Biochemist: The target is the bacterial sulfur carrier protein ThiS: MKVRVNGREESLPDGNVTLQELVETRGLVPERVVVELNLEVIPREHWPTVSLQAEDSVELVSFVGGG

The starting design is a 94-residue minibinder: SRERRYRRAFETFYYFAADLGRQFRSGEISAGQARRVLKHLAEEAYEAAKGHPKYARVLEELLAYFERVGEDEFEARFGEFEEIMDKIEALVLQ

In silico complex, binder last:
């Protein structure tokens, strides 16, 4: 299936790809990432239950810094 | 301790929000994206740190800012956000 991630079209495996899996496959640190799905922030506790669909727009906002 | 937990949540918010502000000013993210993510981070920080009266007060000021400043106004009124962040920074540095 095709989705848009950070403004770029990407092909994902057909089937049930979750936001959790998307973050993990990119090697992102979950505590330093906010995920938007179709202009809505999705809290981290919901990522394992939210599946991507064709034409979804995902923004992965990462942070540098902290303690 | 509970006090240490509040401080860590508050400091984490400050550093993430400061970095997001930098990303917005550099053009790495849009005004709409910055506002939505900053508002979300402020809400999470408030819930985590609201037991501390000084942190609660300044985070409530920030949440009130987001209630009155919409997505289409955020860029023009970003300076008001930064003034509140200066107050947050002052508490972090104590």
């Amino acid at each position: 299936m095709k989705v848009r991630v950070n403004g770029r079209e990407e092909s994902l495996p057909d089937g049930n790809v979750t936001l959790q899996e998307l973050v993990e496959t990119r090697g992102l640190v979950p505590e330093r990432v906010v995920v938007e799905l179709n202009l809505e922030v999705i809290p981290r506790e919901h990522w394992p239950t939210v599946s991507l669909q064709a034409e979804d727009s995902v923004e992965l906002v990462s942070f540098v810094g902290g303690g | 301790s509970r006090e240490r937990r509040y401080r860590r949540a508050f400091e984490t918010f400050y550093y993430f929000a400061a970095d997001l502000g930098r990303q917005f000013r550099s053009g790495e993210i849009s005004a709409g994206q910055a506002r939505r993510v900053l508002k979300h981070l402020a809400e999470e920080a408030y819930e985590a740190a609201k037991g501390h009266p000084k942190y609660a007060r300044v985070l409530e000021e920030l949440l009130a800012y987001f209630e009155r400043v919409g997505e289409d106004e955020f860029e023009a009124r970003f300076g008001e956000f930064e003034e509140i962040m200066d107050k947050i920074e002052a508490l972090v540095l104590q």

Structural biologist: Every structure and outcome here is computed, and nothing about binding has been measured.

Biochemist: On the binder's first helix, Tyr15 rests against the target's Gly66. What does Tyr15→Phe do?

Structural biologist: It is predicted to be neutral, so the start remains our working design. Phenylalanine still meets Gly66, which suggests that this contact needs no hydroxyl. Elsewhere, the binder's Gln33 loses its hydrogen bond to the target's Glu59.

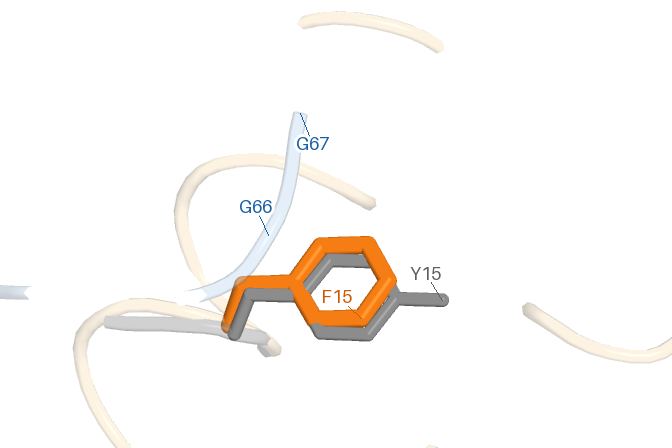
Tyr15→Phe, with the old side chain in gray, the new one in orange, and target residues Gly66 and Gly67 in blue. Dashes in these pictures mark polar contacts in a single prediction; some don't hold up in repeat predictions, and the text doesn't count them.

Biochemist: Arg36, on the binder's second helix, forms a salt bridge with the target's Glu36 and leans on its Leu39. How about Arg36→Gln?

Structural biologist: That swap is expected to hurt badly, and the design cannot be placed reliably on ThiS. Glutamine is shorter and uncharged, so the likely cost is the salt bridge.

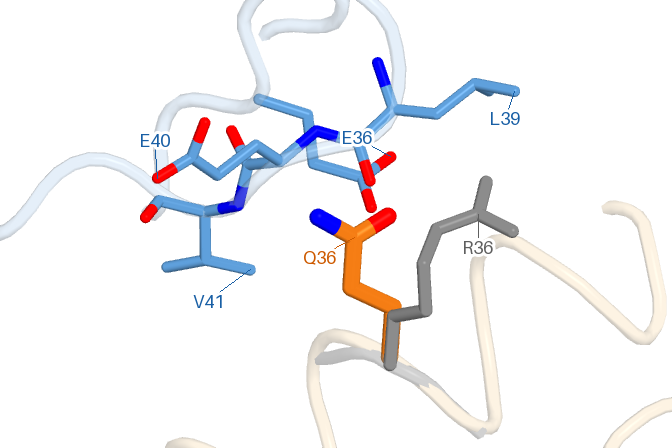
Arg36→Gln laid onto the working design's pose, near target residues Glu36, Leu39 and Val41.

Biochemist: Asp19 in the first helix touches the target's Val64 and hydrogen-bonds to its backbone. What happens with Asp19→Leu?

Structural biologist: No real change is predicted, and aspartate stays. Leucine lies against the target's Phe63 instead. The binder's Tyr15 leaves target Gly66, its Gln23 loses a hydrogen bond to the backbone of target Ser62, and its Gln33 switches hydrogen-bond partners from target Glu59 to Glu36. The new nonpolar contact may offset the losses.

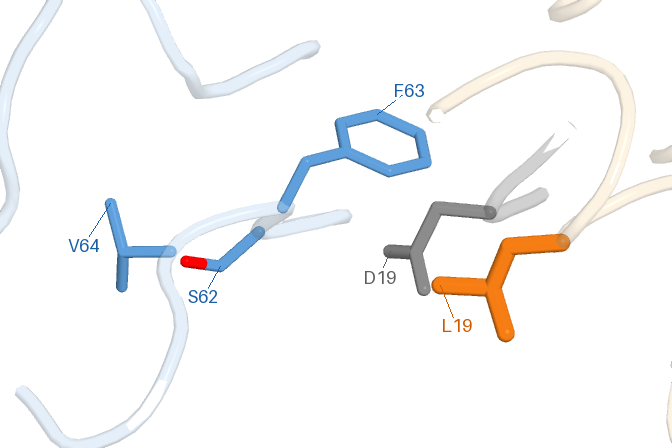
Asp19→Leu beside the target's Ser62, Phe63 and Val64.

Biochemist: The second helix also reaches the target's Phe63, through Leu41. What about Leu41→Gln?

Structural biologist: It is predicted to be strongly deleterious. No dependable arrangement of the complex emerges, so I can only infer that a polar amide is a poor neighbor for that aromatic ring.

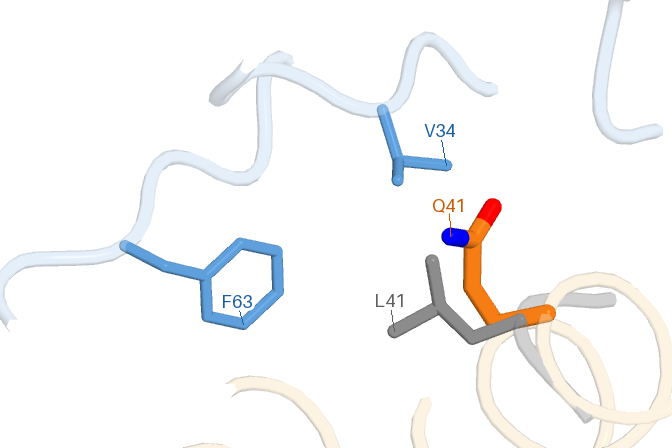
Leu41→Gln with target residues Val34 and Phe63.

Biochemist: Phe16 in the first helix lies against the target's Arg32 and Phe63. How does the design with Phe16→Val fare?

Structural biologist: The swap is expected to make little difference and is not kept. Valine holds on to Phe63 but not Arg32, while the binder's Tyr15 picks up target Gly65. The binder's His40 and Leu41 lose touch with target Val34 and Phe63, respectively. A large ring seems dispensable at position 16.

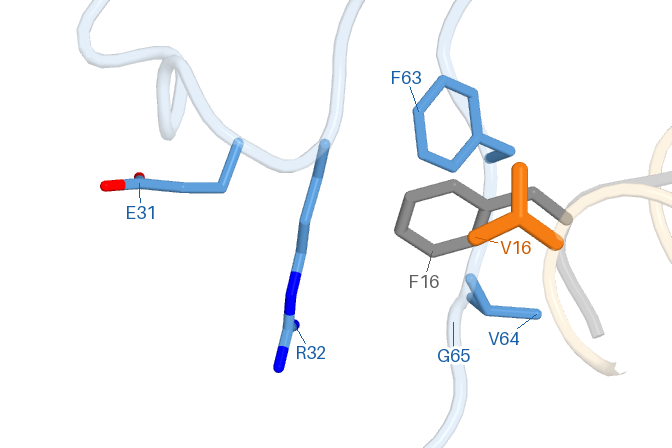
Phe16→Val among target residues including Arg32, Phe63 and Gly65.

Biochemist: Back at the binder's Leu41, next to target Phe63, what does Leu41→Phe give?

Structural biologist: This one is expected to hurt, and it leaves the binder's placement uncertain. Phenylalanine is still hydrophobic, so the trouble may be a rigid ring taking up space that suits leucine.

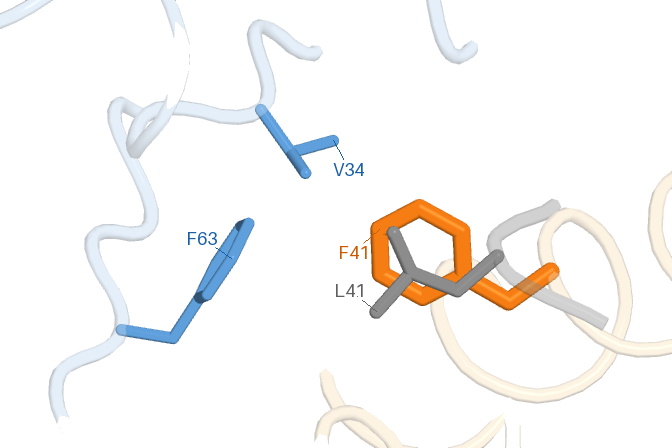
Leu41→Phe near the target's Val34 and Phe63.

Biochemist: And Arg36→Tyr, replacing the binder's arginine that touches target Glu36 and Leu39?

Structural biologist: The prediction is severely deleterious, with no trustworthy model of the bound state. Tyrosine offers bulk and a hydroxyl, but presumably neither replaces a positive charge opposite the glutamate.

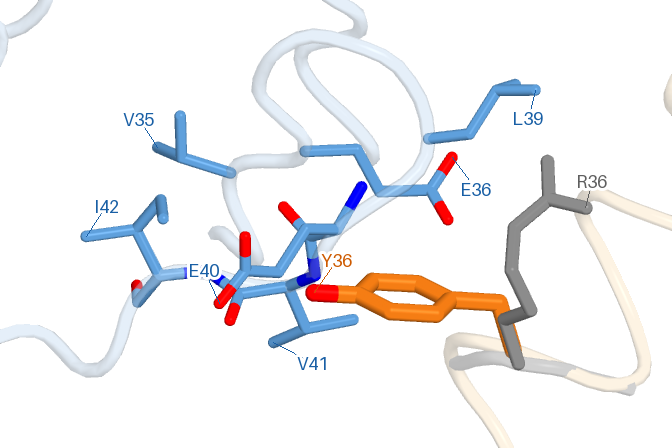
Arg36→Tyr superimposed on the working design's pose, with target residues including Glu36, Leu39 and Val41.

Biochemist: Leu20, in the first helix, is another neighbor of the target's Phe63. What comes of Leu20→Phe?

Structural biologist: It is predicted to be deleterious, so the start is still the working design. The complex is too uncertain to read contacts from. Aromatic rings can stack well, but there may be too little room for another here.

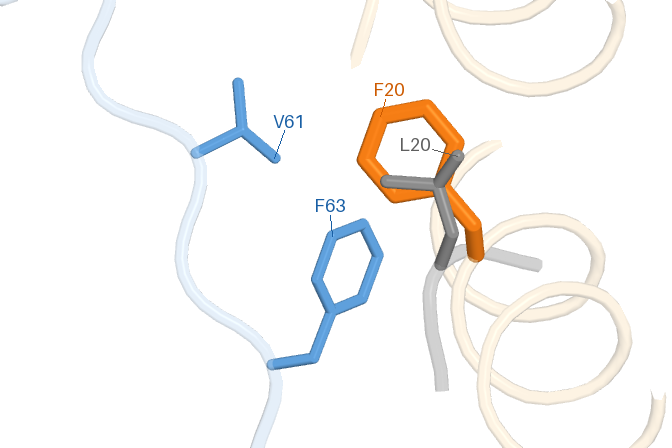
Leu20→Phe alongside target residues Val61 and Phe63.

Biochemist: Gln33, in the second helix, sits against the target's Glu59 and hydrogen-bonds to it. What about Gln33→Leu?

Structural biologist: That is expected to help greatly, and this becomes the working design. Leucine gives up the hydrogen bond but nestles among Glu36, Glu59 and Val61 on the target's strands. The valine and the glutamates' methylene groups probably form a nonpolar patch, and covering it may be worth more than a hydrogen bond that water can also supply.

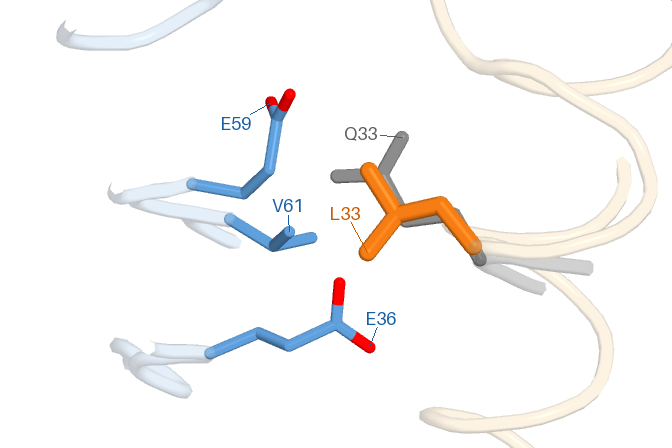
Gln33→Leu with the target's Glu36, Glu59 and Val61.

Biochemist: With Leu33 in place, His40 on the same helix touches the target's Val41. What does His40→Phe do?

Structural biologist: The swap is predicted to be beneficial and joins Leu33 in the working design. Phenylalanine spans the target's Val34, Val41 and Pro43. These are all nonpolar, so they likely suit a hydrocarbon ring better than histidine's polar one.

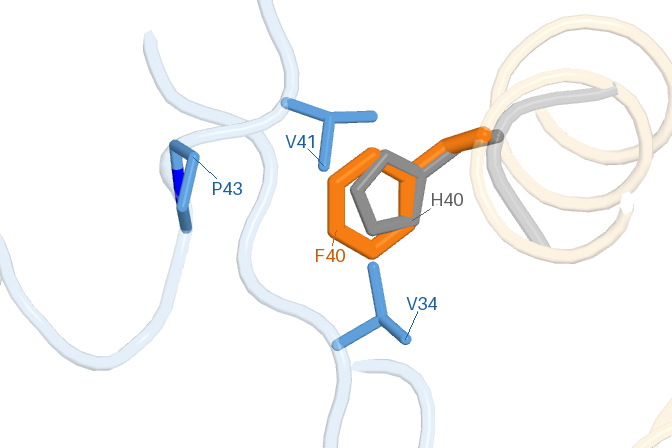
His40→Phe beside target residues Val34, Val41 and Pro43.

Biochemist: The binder's Phe16 still contacts target Arg32 and Phe63. How does Phe16→His compare?

Structural biologist: It comes out neutral in the predictions, so phenylalanine stays. Like valine, histidine keeps Phe63 and lets go of Arg32, which suggests that the arginine contact adds little.

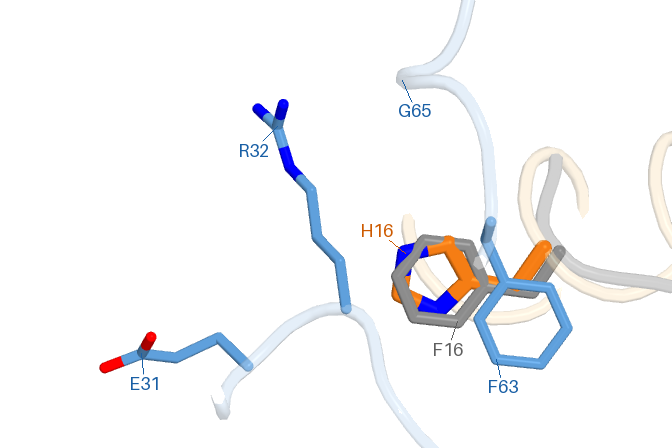
Phe16→His near the target's Glu31, Arg32, Phe63 and Gly65.

Biochemist: What if the binder's Leu41, still against target Phe63, undergoes Leu41→Tyr?

Structural biologist: That is expected to hurt a great deal. Tyrosine meets the target's Val34 and Val41 instead of Phe63. The binder's Phe16 trades target Arg32 for Val34 and its Ile29 reaches target Val61, while its Leu20 and Phe40 lose target Phe63 and Val34, respectively. The larger side chain appears to unsettle the packing around it.

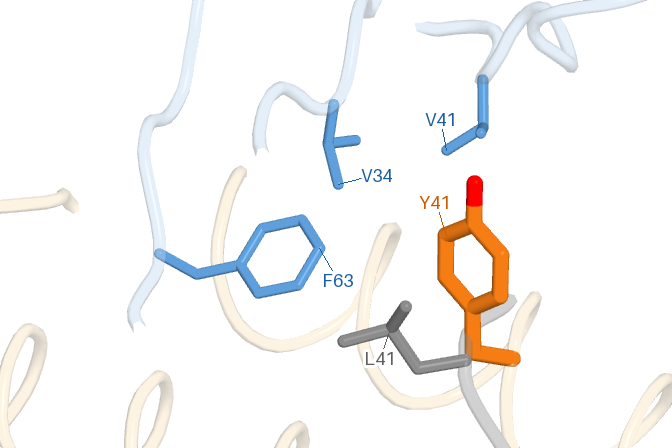
Leu41→Tyr with target residues Val34, Val41 and Phe63.

Biochemist: The binder's Leu20 also still touches target Phe63. What about Leu20→Ile?

Structural biologist: A deleterious effect is predicted. Isoleucine touches Phe63 too, so the contacts don't explain it. Branching close to the backbone may fit this helix less comfortably.

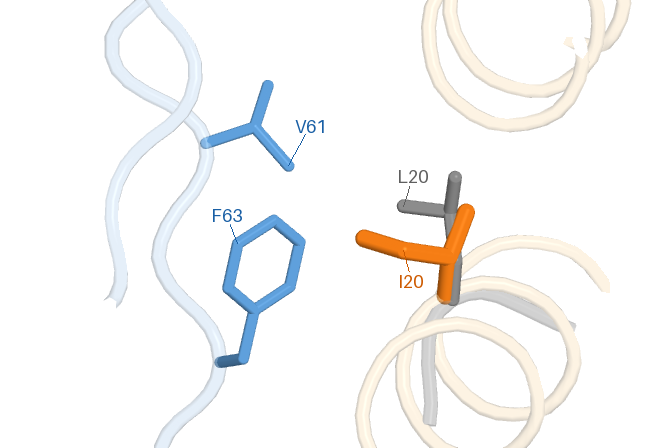
Leu20→Ile next to the target's Val61 and Phe63.

Biochemist: How does Leu41→Phe, at that contact with target Phe63, fare now that the binder carries Leu33 and Phe40?

Structural biologist: Against this working design, it is predicted to be highly deleterious. The ring settles on the target's Val34 and misses Phe63. The binder's Tyr15, Phe16 and Leu20 lose target Gly66, Arg32 and Phe63, respectively. As with tyrosine, excess bulk is a plausible cause.

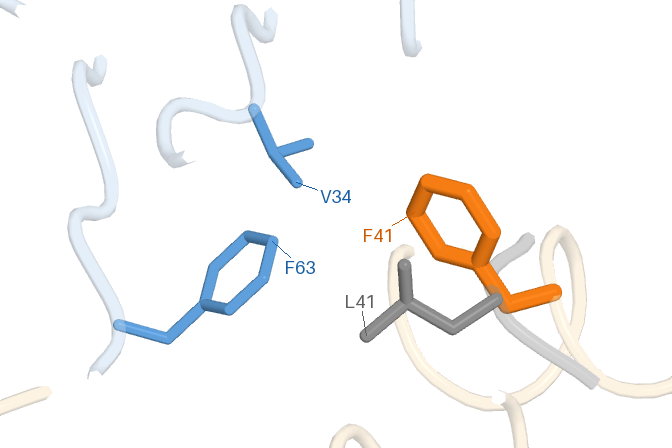
Leu41→Phe shown with target residues Val34 and Phe63.

Biochemist: And Arg36→Tyr in this background, where the binder's arginine still pairs with target Glu36 and touches Leu39?

Structural biologist: Again it is expected to hurt severely, and no convincing binding position emerges. The added nonpolar contacts apparently cannot make up for the missing salt bridge.

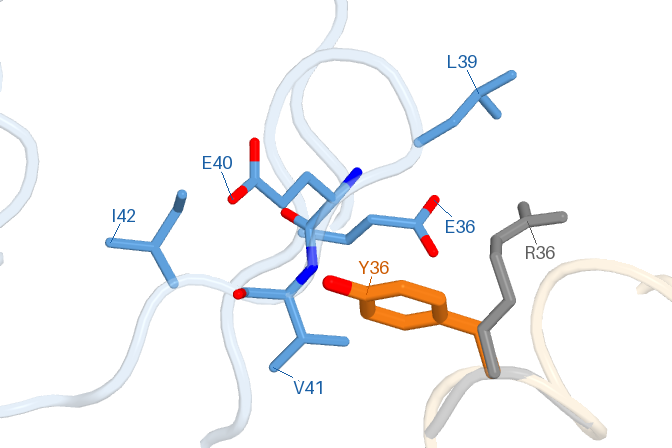
Arg36→Tyr overlaid on the working design's pose, near target residues Glu36, Leu39 and Val41.

Biochemist: Returning to the binder's Leu20 beside target Phe63, what does Leu20→Ala do?

Structural biologist: It is expected to help, and the working design now carries Ala20, Leu33 and Phe40. Alanine only grazes Phe63, but the binder's Val37 now reaches that ring, and its Phe16 gains target Glu31. A small residue may let the surfaces settle together, which also fits the poorer predictions for phenylalanine and isoleucine. Alanine's preference for helices could contribute.

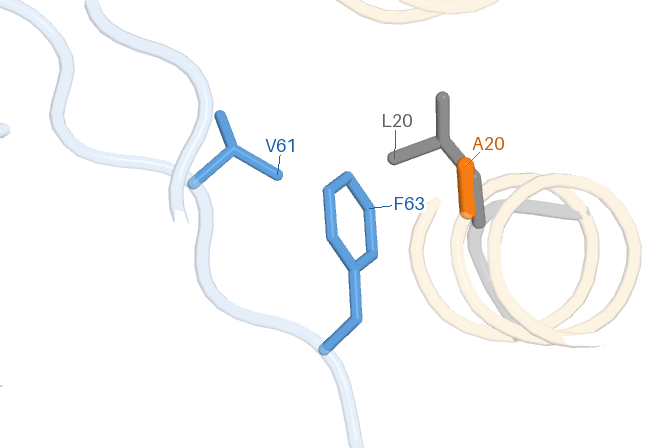
Leu20→Ala with the target's Val61 and Phe63.

Biochemist: Here the binder's Arg36 retains its salt bridge to target Glu36 and its contact with Leu39. What about Arg36→Ile?

Structural biologist: The predicted effect is strongly deleterious. Isoleucine touches the target's Val41 in place of those partners. The binder's Ala20 closes on target Phe63, and its Phe40 loses target Pro43. Every replacement for this arginine removes the charge, which is probably their shared problem.

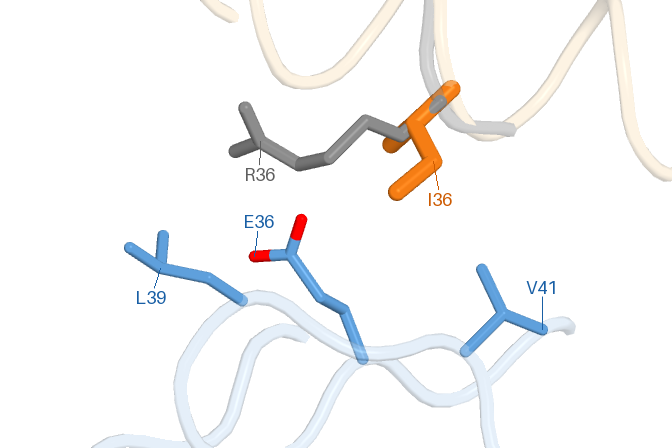
Arg36→Ile among target residues Glu36, Leu39 and Val41.

Biochemist: Leu93, on the binder's fourth helix, has no lasting contact with ThiS. What does Leu93→Lys change?

Structural biologist: It is predicted to be neutral and is not carried forward. Lysine makes no consistent contact either, presumably because the position lies away from the interface.

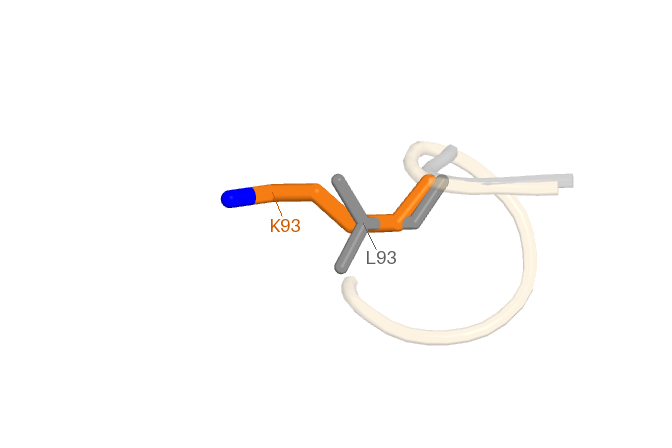
Leu93→Lys, with no target residue near enough to be drawn.

Biochemist: Which design comes out best overall?

Structural biologist: The one combining Leu20→Ala, Gln33→Leu and His40→Phe, which together are expected to help greatly relative to the start. Its interface is modelled with confidence, and its sequence is: SRERRYRRAFETFYYFAADAGRQFRSGEISAGLARRVLKFLAEEAYEAAKGHPKYARVLEELLAYFERVGEDEFEARFGEFEEIMDKIEALVLQ

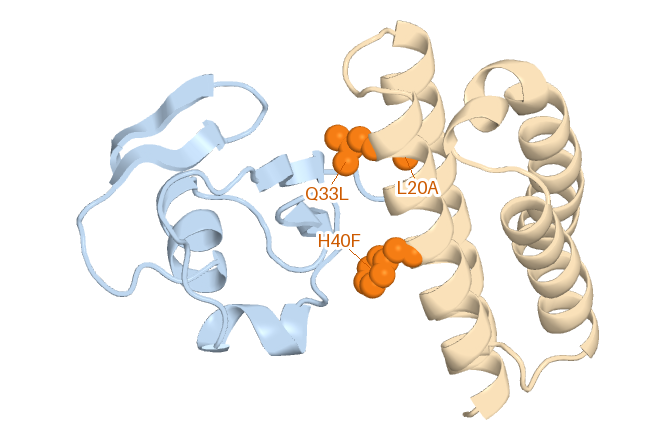
The whole final complex, with the target in pale blue, the binder in pale orange, and the side chains that differ from the start as orange spheres.

Biochemist: So what does ThiS want from a binder?

Structural biologist: The predictions favor a closely fitted nonpolar face with a salt bridge beside it. On the binder's second helix, that means Arg36 opposite target Glu36, Leu33 over target Glu36, Glu59 and Val61, and Phe40 across target Val34, Val41 and Pro43. The binder's Val37 and Leu41 both cover target Val34 and Phe63.

On the first helix, they favor a small side chain at position 20, while positions 15, 16 and 19 tolerate the swaps tried. The binder's Asp19 and Gln23 hydrogen-bond to the target's backbone at Val64 and Ser62, though a design lacking those bonds is predicted to do about as well. The things to avoid are losing the arginine at 36, putting a polar or aromatic residue at 41, and crowding the target's Phe63 from position 20.